Interviewer: How does a helical binder cover exposed hydrophobic side chains when charged groups sit right beside them? That is the problem on this DUF4219 domain-containing protein from Punica granatum.

Target: MEAGSSSFPSMAPPMFDGENYQAWVVKMIAYMEGCDLWEVLENDYEVAPLHENPTMNQIKYYKEMTTRKAKVKSCLFATVSPTIFTRIMRYGSAKAIWDFLKSEYEID

Starting minibinder: DDDEEFLESMAEVLEYYAEVVEDMAENDDDDEDMEAILEAMELLAEMAENLIRLEEADEEEFDEIYEEQVDSFIAFMRILRRLLRRMRRRQ

Backbone model:
Amino acid sequence: MEAGSSSFPSMAPPMFDGENYQAWVVKMIAYMEGCDLWEVLENDYEVAPLHENPTMNQIKYYKEMTTRKAKVKSCLFATVSPTIFTRIMRYGSAKAIWDFLKSEYEID
Amino acid sequence: DDDEEFLESMAEVLEYYAEVVEDMAENDDDDEDMEAILEAMELLAEMAENLIRLEEADEEEFDEIYEEQVDSFIAFMRILRRLLRRMRRRQ
């Protein structure tokens, strides 16, 4: 059984080019809430590594949770312009990206 | 450390994108979309190879490969956004 949705959301997220952060952030939160991804970003949960001899349910849960984290980060990559992407690709988590965008662009 | 976390996270992202593009290939028979899907798959393969190179790279090599990865990802995202717009219009 496939863990979580494997498909990208049917709509592309709103584009953020560095202008009008306040308008973008409202749309982006709504977008992520509609995809059931906002809580993944907010909680920034850790997924424990699988131990030796995991059960099928443990494998399914691990895959589901890691896929959801990858999906949130992927949506953040898709929401920014190429110029901003060069600044965020190195971050290891969606939460780090989100906090960077807030700190960098929230204030004029 | 931070480099290792970045590489692991990126591998998970690429695996997810590969699943997305493969799903598109199975469900879309439009000739222009298929050409774009194949191009996206080639970029994903390049990006996966570059992750392996990044693991082995010294500091200078890392920066060069990182810039290649950024460019490939930007190209990939342009294709993905185009495909999503075209598929939405057909609904």

Designer: It begins with its first and third helices against the target's helices and loops. All structures and binding effects here are computed, not measured, and may be mistaken. Each step is compared with the template, the best design so far.

Interviewer: What does L80→I do in the binder's third helix?

Designer: Predicted binding is weaker. Leucine rests against target F8, while isoleucine finds no steady partner. Branching nearer the backbone probably costs it the reach.

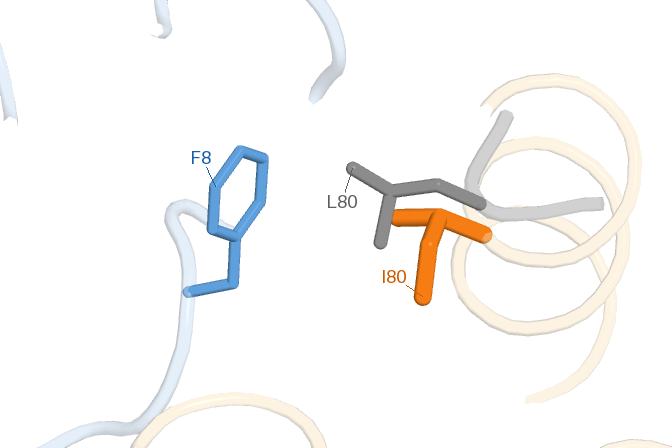
L80→I beside target F8, with the old side chain gray, the new one orange and target residues blue. Each close-up shows one of several predicted models, with close polar atoms joined by dashes; the description keeps to bonds found in a majority of the models.

Interviewer: And V70→M, on the same helix?

Designer: Predicted affinity falls sharply. Valine sits against target F85, T86 and M89, but the methionine variant docks differently, with that side chain at target V26. The original spot may be too tight for it.

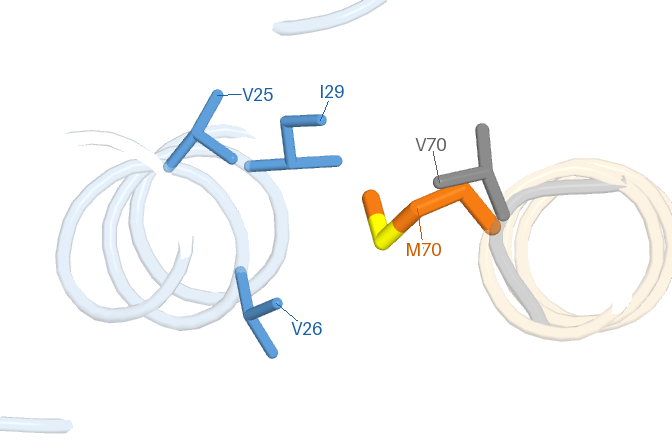
V70→M near target V25, V26 and I29, with the old binder laid onto the new pose.

Interviewer: What about V13→L + V20→I + Q69→W + I74→L?

Designer: The predicted effect is strongly negative, and the binder cannot be placed reliably. The original residues touch target F77, F8, M89 and F85 respectively, so the disturbance is widespread and no single mutation can be blamed.

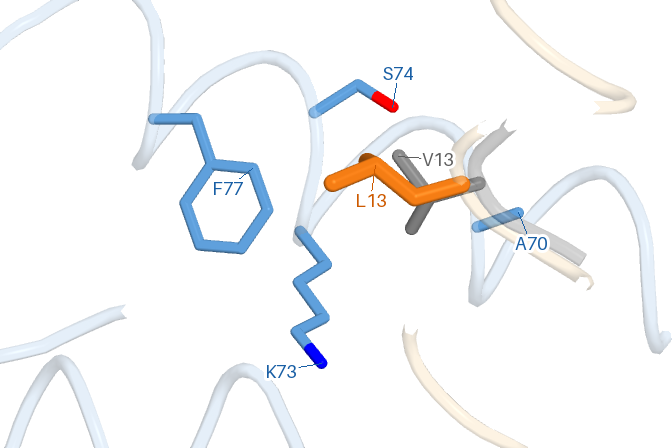
V13→L near target A70, K73, S74 and F77, with the variant laid onto the earlier pose.

Interviewer: How does E12→L fare in the first helix?

Designer: The modelled interaction gets much stronger, and this becomes the template. Both side chains only graze target T66 and A70, so direct contacts explain little. Leucine may suit that uncharged patch better than a carboxylate, which prefers water. Binder M77 also gains contact with target F77.

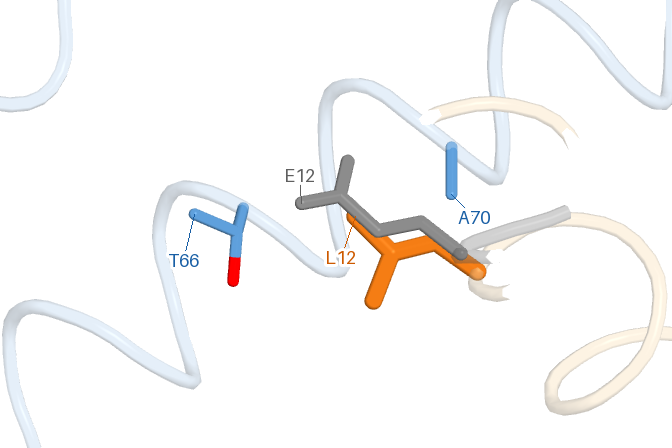
E12→L beside target T66 and A70.

Interviewer: What happens with I74→W?

Designer: It is expected to hurt badly. Isoleucine touches target P82 and F85, whereas tryptophan keeps only P82, and binder M77 loses target F77. The rigid indole seems to fit poorly here.

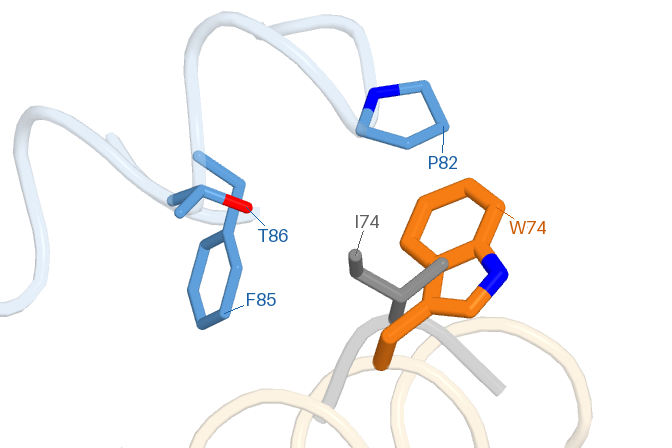
I74→W with target P82, F85 and T86.

Interviewer: And F6→E, near the binder's N-terminus?

Designer: Predicted binding is much weaker. Phenylalanine covers target M89 and R90. Glutamate forms a salt bridge with R90 but gives up M89, and binder E5 and S9 stop leaning on target G92. An exposed ion pair apparently cannot replace that nonpolar cover.

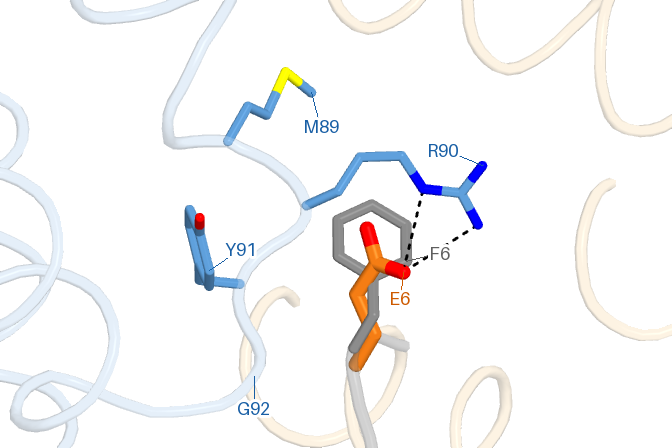
F6→E with target M89, R90, Y91 and G92.

Interviewer: What does Y66→M do?

Designer: Predicted affinity falls. Tyrosine touches target M89 and hydrogen-bonds to the backbone of R90. Methionine touches both residues but lacks that bond, which may account for the drop.

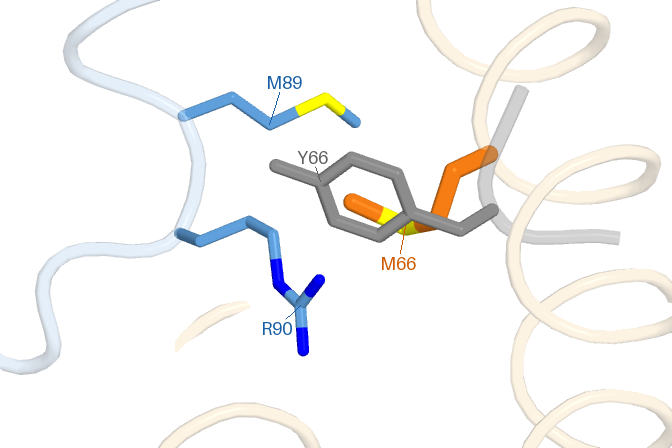
Y66→M beside target M89 and R90.

Interviewer: Take Q69→Y + M77→S + L84→F + R88→Q, all in the third helix.

Designer: The modelled interaction gets far weaker, and the binder shifts. Tyrosine keeps target M89, but serine loses target F77 and A78, phenylalanine trades target F8 for P13, and glutamine leaves target M11. Lost hydrophobic contact is a plausible cause, though the mutations cannot be separated.

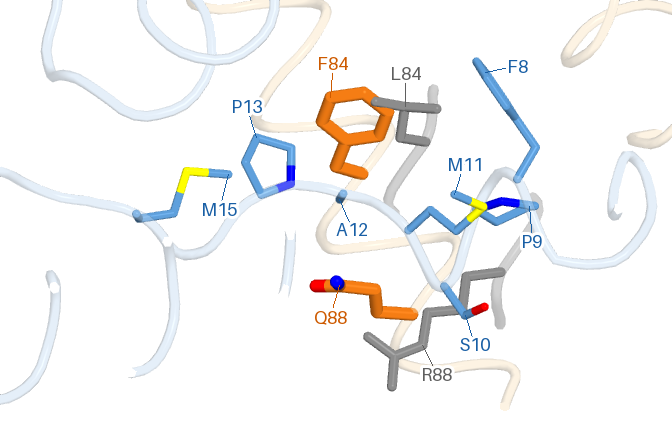
L84→F + R88→Q along the target stretch from F8 to M15.

Interviewer: And E5→M + S9→E + L12→F + R88→P?

Designer: Together they are expected to hurt greatly, and no dependable binding arrangement emerges. The template's S9 hydrogen-bonds to target K73 and the G92 backbone, but there are no trustworthy new contacts to compare. Proline can disrupt a helix, although nothing singles it out.

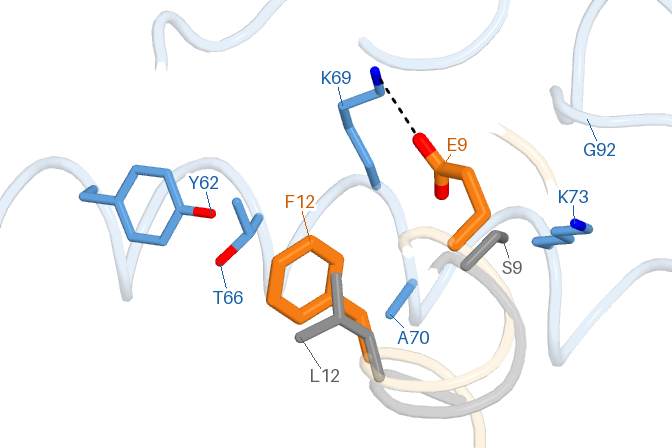
S9→E + L12→F near target Y62, T66, K69, A70, K73 and G92.

Interviewer: What about M77→E alone?

Designer: Predicted binding is about the same, so the template stays. Glutamate keeps target A78 and loses F77, while binder L12 and V13 gain contact with target T66 and A70. Those gains may offset the loss.

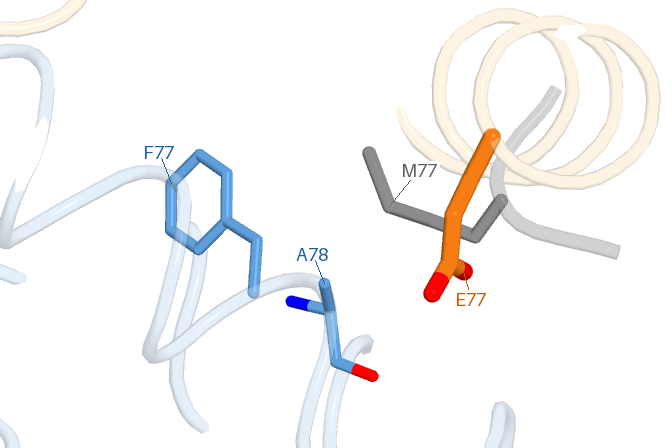
M77→E beside target F77 and A78.

Interviewer: And V20→T, in the first helix?

Designer: The predicted effect is neutral, and valine stays. Threonine has a similar shape, keeps the contact with target F8, reaches S7 and hydrogen-bonds to the F8 backbone. The bond perhaps just repays the cost of taking a hydroxyl out of water.

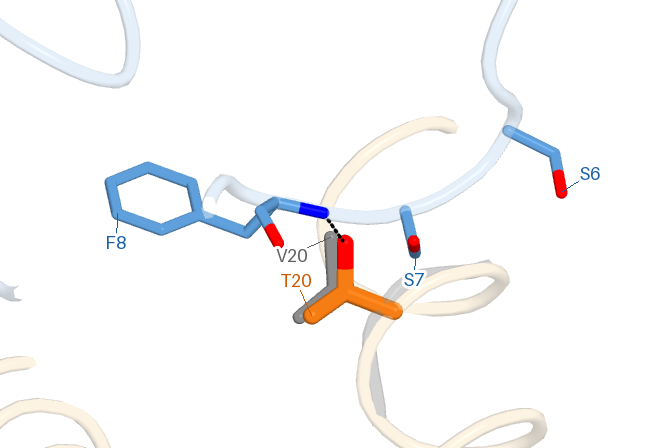
V20→T with target S6, S7 and F8.

Interviewer: How does I74→Y compare?

Designer: Predicted affinity drops steeply. Like tryptophan, tyrosine keeps target P82 but loses F85, and binder M77 again parts from target F77. Both results suggest that large rings disturb the packing here.

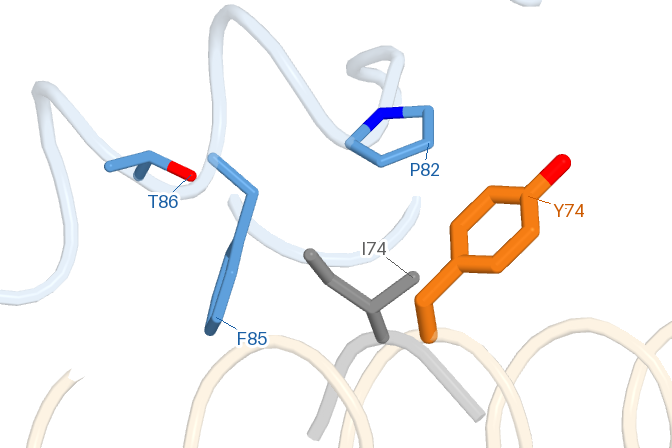
I74→Y with target P82, F85 and T86.

Interviewer: What comes of R81→W?

Designer: The modelled interaction gets stronger, giving a new template. Arginine touches target M15 and hydrogen-bonds to the backbones of P13 and A78. Tryptophan gives up those bonds but spreads across target M15, V80, S81 and P82, loop residues that seem to suit a broad ring. The binder shifts too, bringing its I74 against target T86 and M89.

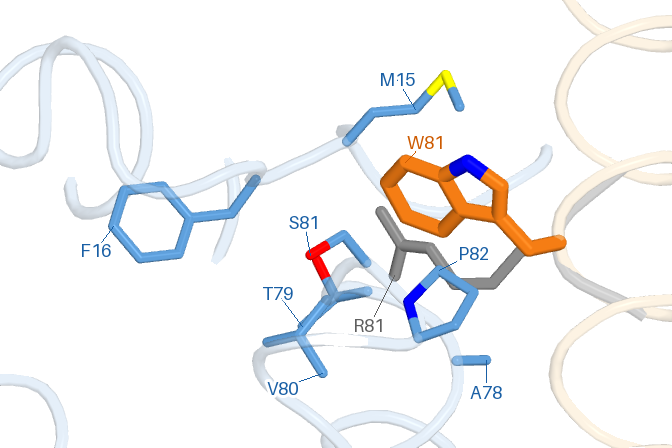
R81→W among target M15, F16 and A78 through P82, with the old binder laid onto the new pose.

Interviewer: What about S9→E + V13→I + Y17→F + L84→Q?

Designer: Predicted binding is stronger, and all four are carried forward. Glutamate turns a hydrogen bond with target K73 into a salt bridge, and isoleucine keeps target F77. Phenylalanine loses the bond to the target's S74 backbone but adds F77 and A78, while glutamine moves from target A12 to M15. Charge pairing and wider nonpolar contact may both contribute, but the credit belongs to the set.

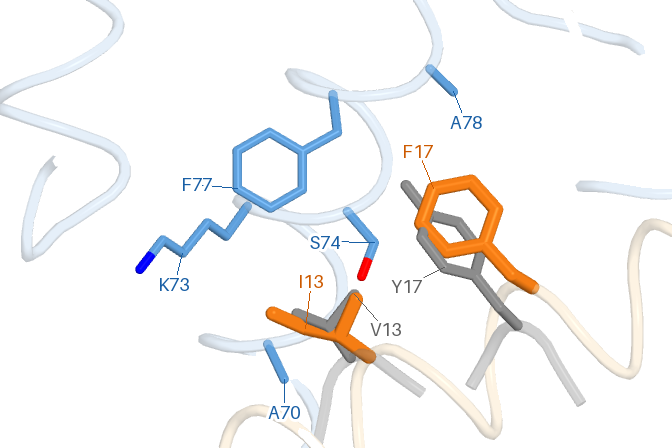
Y17→F + V13→I with target A70, K73, S74, F77 and A78.

Interviewer: And I74→V + M77→L + W81→Q + R88→A?

Designer: The predicted effect is negative. Valine and leucine keep only target F85, and alanine loses target M15. Glutamine hydrogen-bonds to the target's A78 and V80 backbones but covers less than tryptophan. The combined loss of contact surface probably outweighs those bonds.

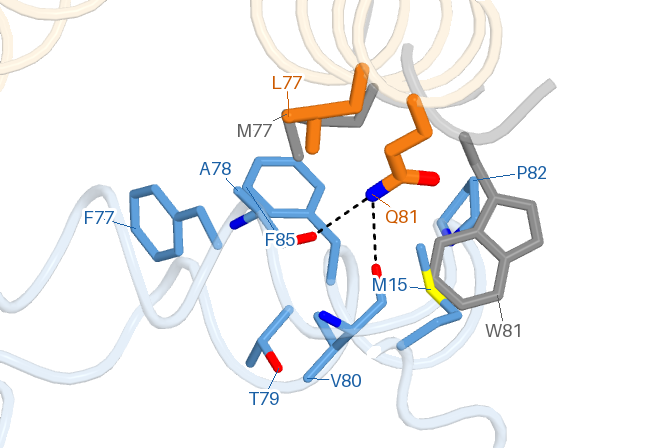
W81→Q + M77→L near target M15, F77, A78, V80, P82 and F85.

Interviewer: What does F73→N do?

Designer: The modelled interaction gets much weaker. Phenylalanine spans target F77, F85 and M89, whereas the small, polar asparagine reaches only F85. The binder shifts and its first helix loses target Y62 and T66, suggesting that this ring anchors the wider interface.

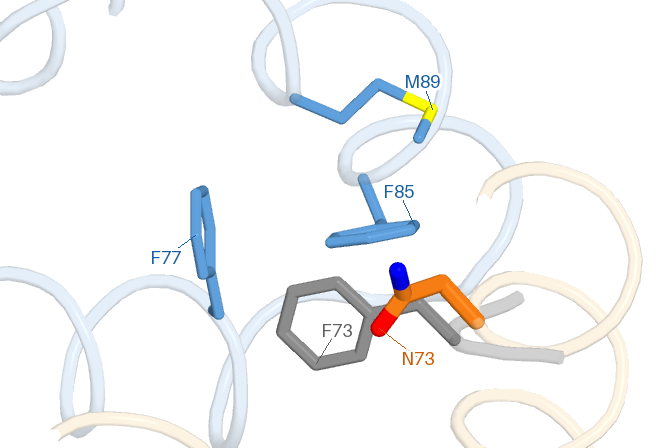
F73→N with target F77, F85 and M89.

Interviewer: Which design comes out best overall?

Designer: The one carrying S9→E + E12→L + V13→I + Y17→F + R81→W + L84→Q. Its interface is modelled with confidence, and predicted binding is far stronger than at the start.

Its sequence: DDDEEFLEEMALILEYFAEVVEDMAENDDDDEDMEAILEAMELLAEMAENLIRLEEADEEEFDEIYEEQVDSFIAFMRILWRLQRRMRRRQ

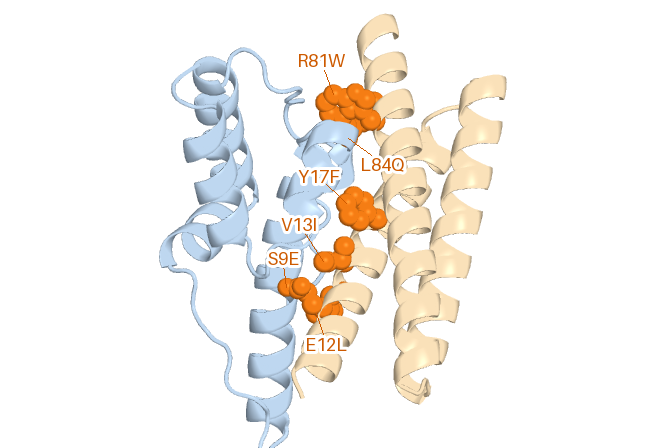
The final complex, with the target pale blue, the binder pale orange and side chains that differ from the start as orange spheres.

Interviewer: So what does this target want from a binder?

Designer: The predictions favor hydrophobic cover over target F77, F85 and M89, with phenylalanine at binder position 73 and compact aliphatic side chains at 70 and 74. They also favor leucine at 12 beside target T66 and A70, and tryptophan at 81 against target M15 and P82. Binder E9 facing target K73, and I13 and F17 on target F77, have support only as part of a set.

On earlier templates, the predictions prefer F6, Y66 and L80 in the binder, and tolerate threonine at 20 or glutamate at 77. They argue against large rings at 74, methionine at 70, and trading the rings at 6 or 73 for small polar groups, even when that buys a salt bridge.